Substitutions in a minibinder against a nucleotidyltransferase domain-containing protein

Our target was a nucleotidyltransferase domain-containing protein from Eubacteriales, with this sequence: MKTRTRLENGDVAGFVSTIKEVLSSFPSIAFAYLYGSALESLVVGDVDIAVYFEAAVPPEGQIDMTLSLSANLSAKLGLEVDVRTLNQSPVGYRFEVTGGELLFSRDEHLRSEFVERTWQEYFDFKPQMEQNLRDLLAP

The binder, a 77-residue miniprotein, began as: SREETLQRLLDKVRYLRSNPDKLRAFMADPDPENFSAENKYLYQLFQQYGASPAQEPTKEMAIKAADDAFDVIESVS

The two are predicted to dock like this:
Amino acid sequence: MKTRTRLENGDVAGFVSTIKEVLSSFPSIAFAYLYGSALESLVVGDVDIAVYFEAAVPPEGQIDMTLSLSANLSAKLGLEVDVRTLNQSPVGYRFEVTGGELLFSRDEHLRSEFVERTWQEYFDFKPQMEQNLRDLLAP
Amino acid sequence: SREETLQRLLDKVRYLRSNPDKLRAFMADPDPENFSAENKYLYQLFQQYGASPAQEPTKEMAIKAADDAFDVIESVS
Repeated sequence: MKTRTRLENGDVAGFVSTIKEVLSSFPSIAFAYLYGSALESLVVGDVDIAVYFEAAVPPEGQIDMTLSLSANLSAKLGLEVDVRTLNQSPVGYRFEVTGGELLFSRDEHLRSEFVERTWQEYFDFKPQMEQNLRDLLAP
Repeated sequence: SREETLQRLLDKVRYLRSNPDKLRAFMADPDPENFSAENKYLYQLFQQYGASPAQEPTKEMAIKAADDAFDVIESVS
């Protein structure tokens, strides 16, 4: 498990399990993803986590909570853990995140709709921006 | 000219790729409607791939957004 495990207490499977347990204990989090370089690296750098909050959590509360989670998980794991919100994030970020590893979900209908909308928007975006550039370059 | 506009766009994308703090500042501008036509296009291009106003983009996010922007610009070139 060398590509997925670094240390006895900090191996990839171990810290993923801890992150799942902590995040899933918050009913306000509907689903969460692990993404970025932590999926591919033998060297433990940043651990990138994205969470989607239930609709009742206002944007200010989402930011406060992700800062608290980042600090708590970083201290608990001895790793640099960065937790970010998905709810009002740009589609490019959402697309990258949804290509990562699902940590948990308590509302699969919500998650499936989010993924479908994200991918539809992402793949529709490029042709539109190509046309806008052609318009900008026109005489 | 077309070529001059493309070169300026590519140079700007390259700059923002290397400077996440500048990308964040650009995306956080209070009045993007006052941007030039060229910078409005750049703003739109990064809005879909890049920075959240509430959260500073990481270097990795800036690189991803810039690489996607390069792909769009090069496909028209």

Every structure and binding outcome here is a computational prediction, and none comes from an assay.

A quick pass on R2→F with A37→W suggested that they hurt predicted binding badly. The binder's R2 had rested against target L137, while its A37 only grazed target L136. The extra aromatic bulk may not have fitted, but the variant could not be placed reliably on the target, so its new contacts were unknown. The starting design remained the incumbent, our best so far.

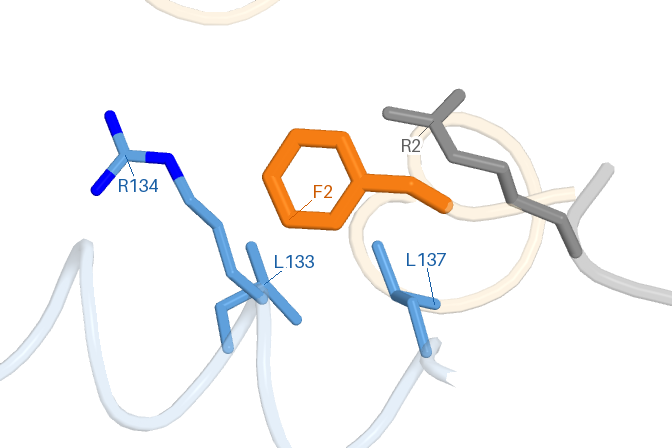
R2→F is laid onto the earlier pose near target L133, R134 and L137, with the old side chain gray, the new one orange and target residues blue. The close-ups each come from a single predicted structure, whose polar contacts are dashed; the text follows the consensus of the predictions, so the two can differ.

Q44→Y with V76→W greatly weakened modelled binding, and we kept neither. The binder's Q44 had touched target M129, and its V76 had nestled among target E130, L133 and R134. No dependable pose emerged. Tryptophan is much larger than valine, so crowding was plausible, though the tyrosine could also have been responsible.

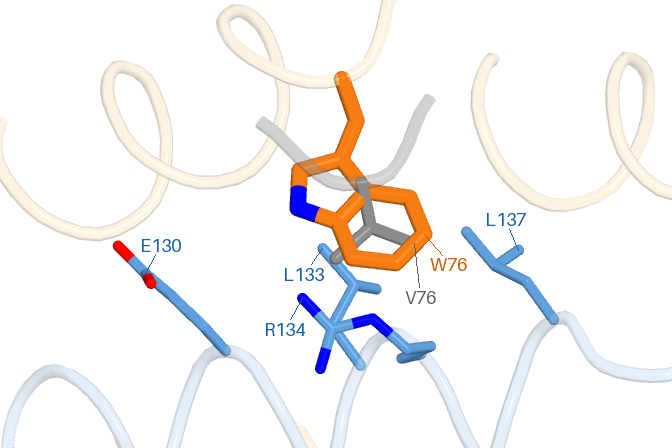
V76→W is shown with target E130, L133, R134 and L137.

It seemed that L9→H, Q47→M and S52→T, placed in the incumbent, were highly unfavorable to predicted binding. The binder's L9 had only brushed target L133 and L136, Q47 had skimmed target P90, and S52 had no lasting partner. Such faint contacts did not explain the loss, and the variant's pose was uncertain. Perhaps L9 mattered more to the binder's own fold.

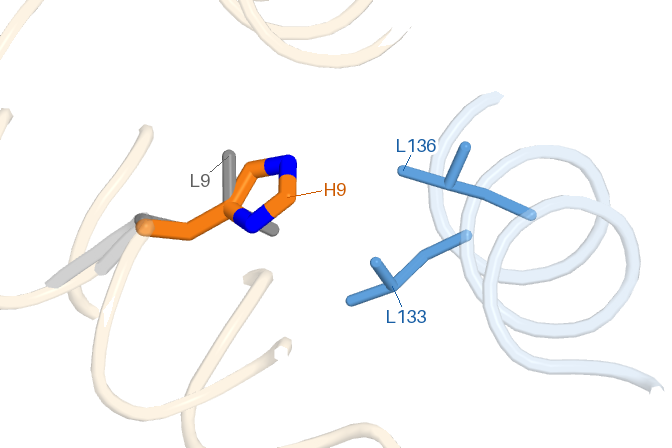
L9→H is laid onto the earlier pose beside target L133 and L136.

We then changed E56→G, T58→A and V72→E, and the computed outcome was a steep decline, with no trustworthy pose. In the binder's loop, E56 had made a backbone hydrogen bond to target R84, and T58 had lightly met target D82 and R84. Glycine might have loosened that loop. In helix 4, V72 had lain against target M129 and E130, where a glutamate could have met charge repulsion.

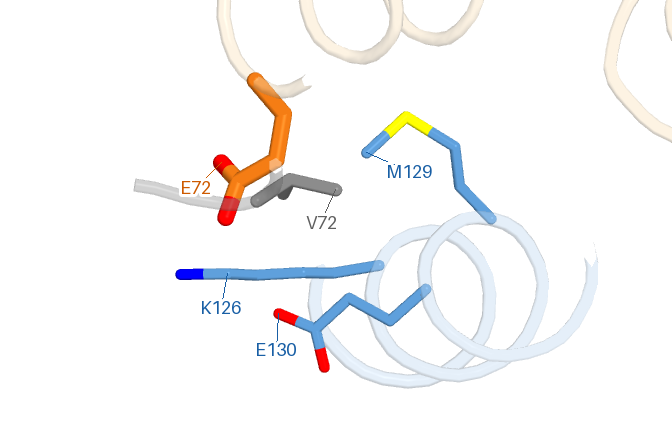
V72→E is shown with target K126, M129 and E130.

Put simply, Q44→E with L45→F was predicted to make the binder stick less tightly. Both original residues, in helix 3, had leaned on target M129. Methionine offers a nonpolar surface, which might have suited a new charge poorly or left too little room for a ring. Without a reliable pose, we could not tell.

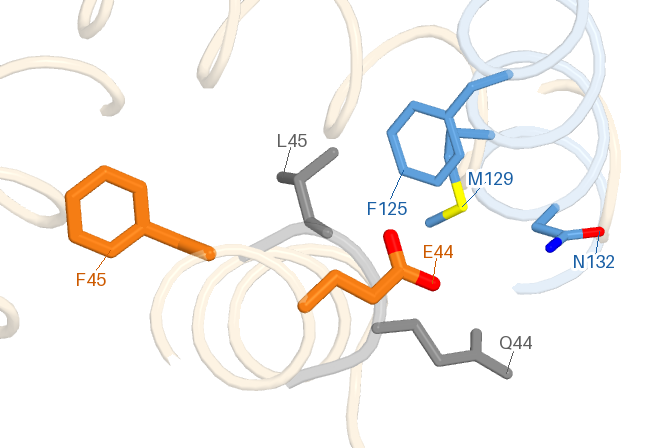
Q44→E and L45→F are laid onto the earlier pose near target F125, M129 and N132.

What the Y41→K and A54→P variant did to predicted binding, relative to the incumbent, was reduce it sharply. The binder's Y41 had spread across target M129, N132, L133 and L136 and hydrogen-bonded to the M129 backbone, whereas A54 had hardly reached target I63. The new pose was unresolved, but trading a broad ring for a flexible, charged chain on a largely greasy patch seemed the likelier cause.

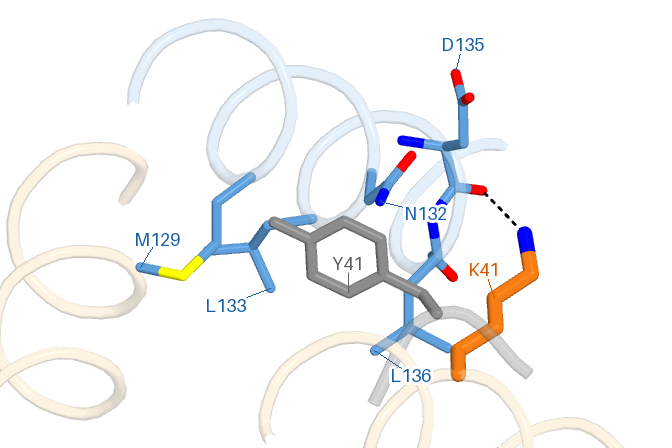
Y41→K is shown with target M129, N132, L133, D135 and L136.

A quick look at T5→L with A37→F found them roughly neutral for modelled binding. Leucine touched target L137 as threonine had, and phenylalanine grazed target L136 as alanine had. The binder's L6 picked up a contact with target L133, but larger hydrophobic groups at this edge apparently bought little. The starting design stayed the incumbent.

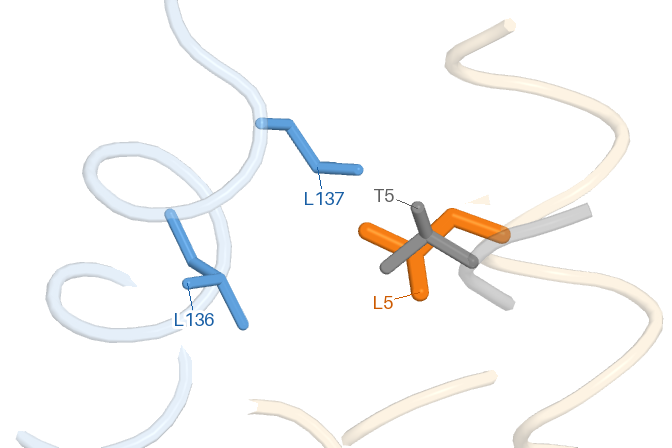
T5→L is shown with target L136 and L137.

L9→D with Y41→V severely weakened predicted binding and left the pose in doubt. Valine is hydrophobic, but was probably too short to cover target M129, N132, L133 and L136 as tyrosine had. Aspartate, meanwhile, put a charge where the binder's L9 had bordered those two target leucines. Either could have done the damage.

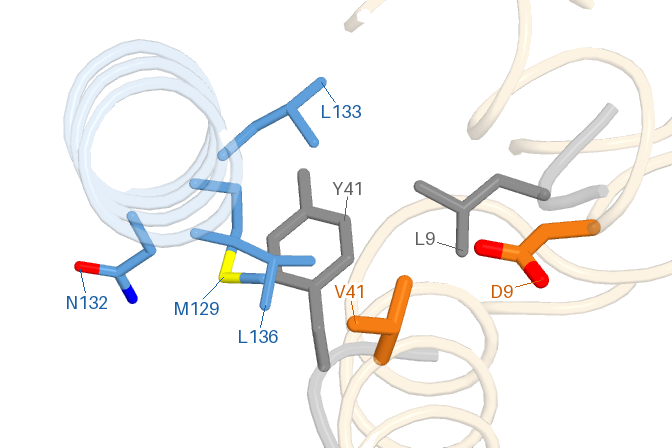
Y41→V and L9→D are laid onto the earlier pose near target M129, N132, L133 and L136.

In the incumbent, E56→G with V72→K appeared unfavorable to computed binding, and gave no convincing pose. The loop's backbone bond to target R84 was again at stake, as was valine's fit against target M129 and E130. Lysine might complement E130, yet both charges had now accompanied losses at binder position 72. Since both variants also carried G56, the glycine could have explained either result.

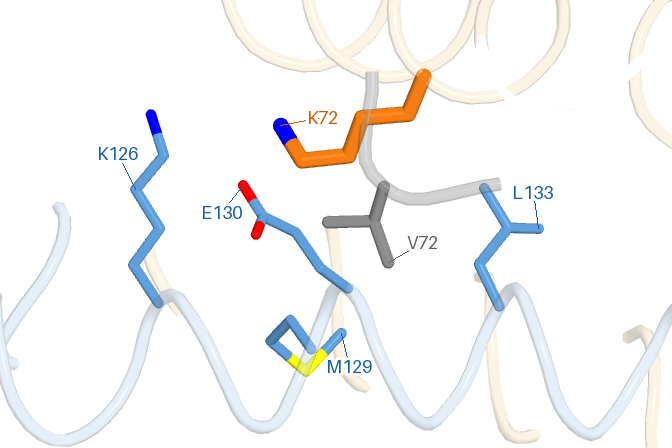
V72→K is shown with target K126, M129, E130 and L133.

We made two substitutions in the binder's loop, S52→K and Q55→E, and the predicted outcome was a decline. S52 had lacked a steady partner, while Q55 had lain against target R84. A glutamate beside an arginine sounds attractive, but the model found no firm pose to support a salt bridge, and the old contacts left the loss unexplained.

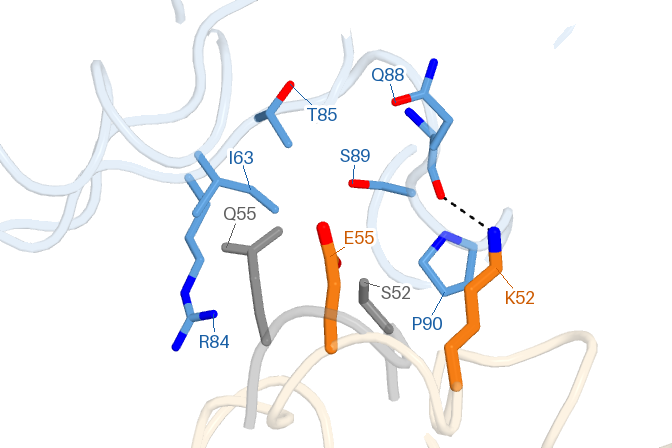
Q55→E and S52→K are shown with target I63, R84, T85, Q88, S89 and P90.

In short, Y41→K, E56→D and I73→M were expected to make the binder hold far less tightly. The ring lying over target M129 and L133 was gone again, the residue bonded to target R84 was shortened, and the isoleucine against target L133 became more flexible. The placement was unreliable, but the other two substitutions were fairly conservative, so suspicion fell on the lysine.

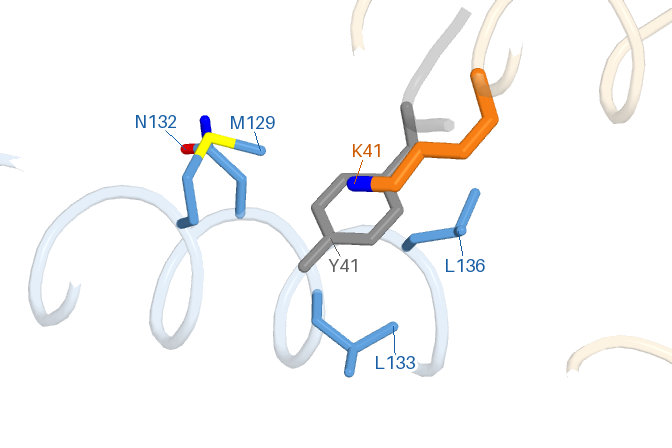
Y41→K is laid onto the earlier pose near target M129, N132, L133 and L136.

The effect of Y41→R with E56→R on modelled binding was a large reduction, again without a credible pose. Arginine has a flat end, but its charge probably made it a poor stand-in for tyrosine on target M129, L133 and L136. At binder position 56, it also brought a positive charge to the residue that had bonded with target R84.

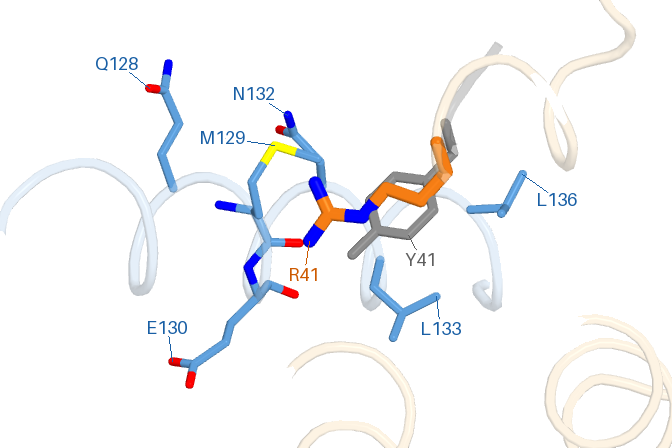
Y41→R is shown with target Q128, M129, E130, N132, L133 and L136.

A quick pass on L9→F with I73→D indicated serious harm to predicted binding. The binder's I73 had made a hydrophobic contact with target L133, which aspartate would be ill suited to keep. Phenylalanine added bulk where L9 had only just reached target L133 and L136. With no settled pose we could not separate the two, and the starting design still stood.

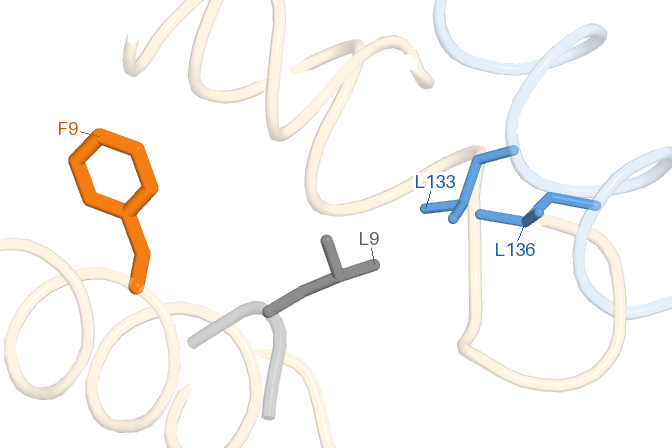
L9→F is laid onto the earlier pose beside target L133 and L136.

Q44→H with Y49→L strengthened predicted binding, and this variant became the incumbent. Histidine touched target M129 more lightly than glutamine had. The binder's Y49 had contacted target G92 and Y122, whereas L49 met target F125, as L45 now did too. Elsewhere, binder D68 lost its hydrogen bond to target Y122, V72 left target E130, and V76 left target R134. Hydrophobic contact with F125 may have outweighed those losses, though neither substitution was tested alone.

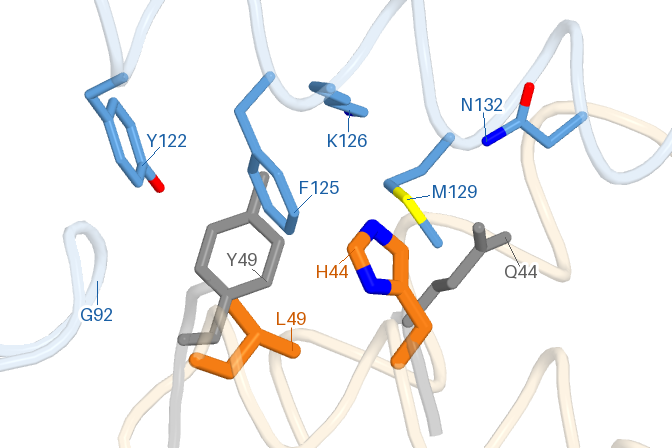
Y49→L and Q44→H are shown with target G92, Y122, F125, K126, M129 and N132.

It seemed that Y41→F and P53→Q, added to the new incumbent, were favorable to computed binding, and we carried both forward. Phenylalanine gave up the hydrogen bond to the target's M129 backbone but still covered M129, N132, L133 and L136, suggesting that the ring mattered more than the hydroxyl. Proline had lacked a stable contact, while Q53 reached target P90 and Y93. The binder's Q55 also gained a hydrogen bond to target T66, although V72 slipped off target M129. The gain could have come from either site.

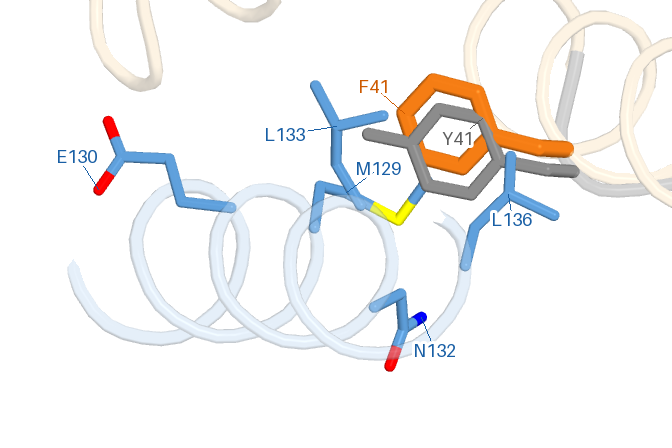
Y41→F is shown with target M129, E130, N132, L133 and L136.

We introduced L6→D, F41→L and L49→F, and the predicted outcome was a heavy decline, so the incumbent was unchanged. Aspartate replaced a leucine that had rested on target L137, position 41 lost its ring over the patch around target L133, and position 49 grew larger beside target F125. The pose was too uncertain to blame any one substitution, though the first two both threatened hydrophobic contacts.

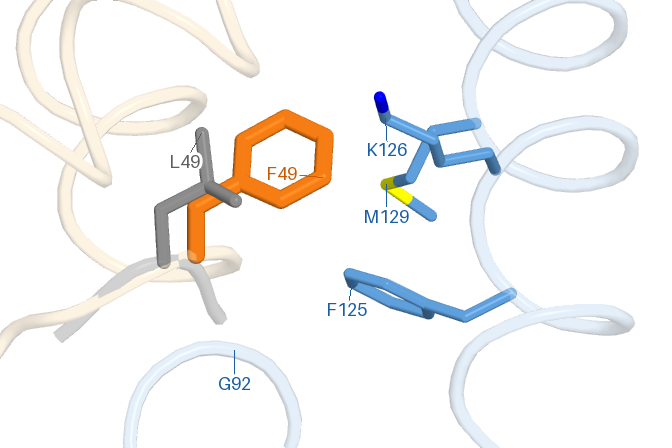
L49→F is shown with target G92, F125, K126 and M129.

Put simply, Q47→D, A54→P and D68→E made the binder stick less tightly in the model, and we set them aside. D47 skimmed target P90 as glutamine had. A54 had by now settled against target I63, but P54 found no steady partner, and binder Q55 lost its hydrogen bond to target T66. In return, the longer E68 formed a hydrogen bond to target Y122 that D68 had lacked, binder V76 regained target R134, and binder E60 no longer sat near the like charge of target D46. Weaker loop contacts may have outweighed all of that.

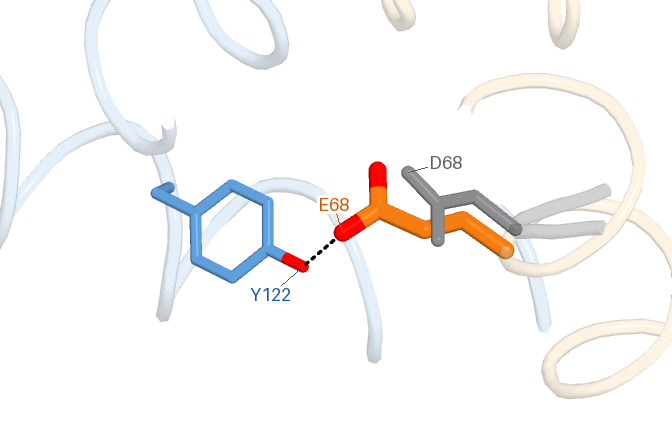
D68→E is shown with target Y122.

What A37→P, L49→Y and A54→P did to predicted binding, relative to the incumbent, was improve it, and we kept all three. P37 only brushed target L136, like alanine before it, and the restored Y49 held leucine's contact with target F125. This time P54 exchanged alanine's contact with target I63 for T85, Q88 and S89. The binder's H44 also closed onto target M129, and V72 reached target K126. A better seated loop might have helped, but P54 had appeared in weaker variants too, so any benefit probably depended on its context.

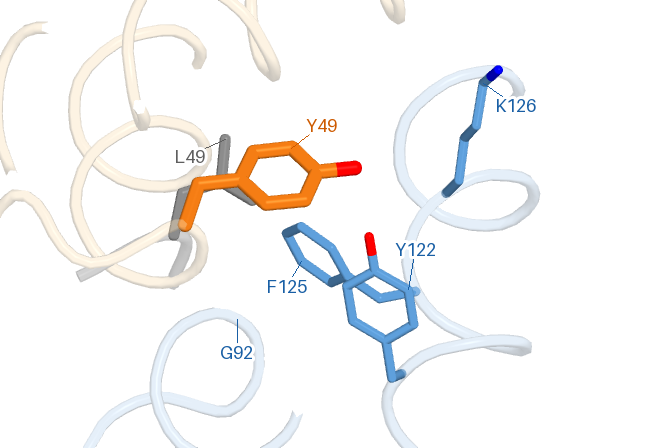
L49→Y is shown with target G92, Y122, F125 and K126.

That variant was the best overall, with a confidently modelled interface and far better predicted binding than the start. It carried A37→P, Y41→F, Q44→H, P53→Q and A54→P, with position 49 back at tyrosine: SREETLQRLLDKVRYLRSNPDKLRAFMADPDPENFSPENKFLYHLFQQYGASQPQEPTKEMAIKAADDAFDVIESVS

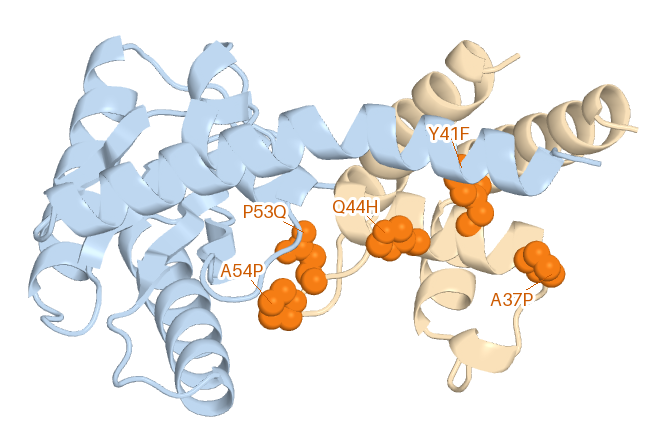
The final complex is shown with the target pale blue, the binder pale orange and side chains that differ from the start as orange spheres.

So what did this target want? The predictions favored an aromatic ring at binder position 41, lying across target M129, N132, L133 and L136, with no need for a hydroxyl. Around it, they favored compact hydrophobic side chains: L6 on target L137, L45 on target F125 and M129, and V72, I73 and V76 along the target helix from K126 to L133. Position 49 could meet target F125 as either leucine or tyrosine, and histidine at 44 was accommodated against target M129.

The favored design also retained backbone hydrogen bonds from binder Q48 to target G92 and from binder E56 to target R84. Its loop set Q53 against target Y93, P54 against target T85, Q88 and S89, and Q55 in a hydrogen bond with target T66. Binder S75 bonded to target E130, and binder E60 formed a salt bridge with target K2.

The predictions disfavored variants with charged or smaller residues at binder position 41, charges at 6, 9, 72 or 73, glycine at 56, or extra bulk at 45 or 76. Those substitutions always came with others, so the warning about position 41, which recurred most often, was the best supported.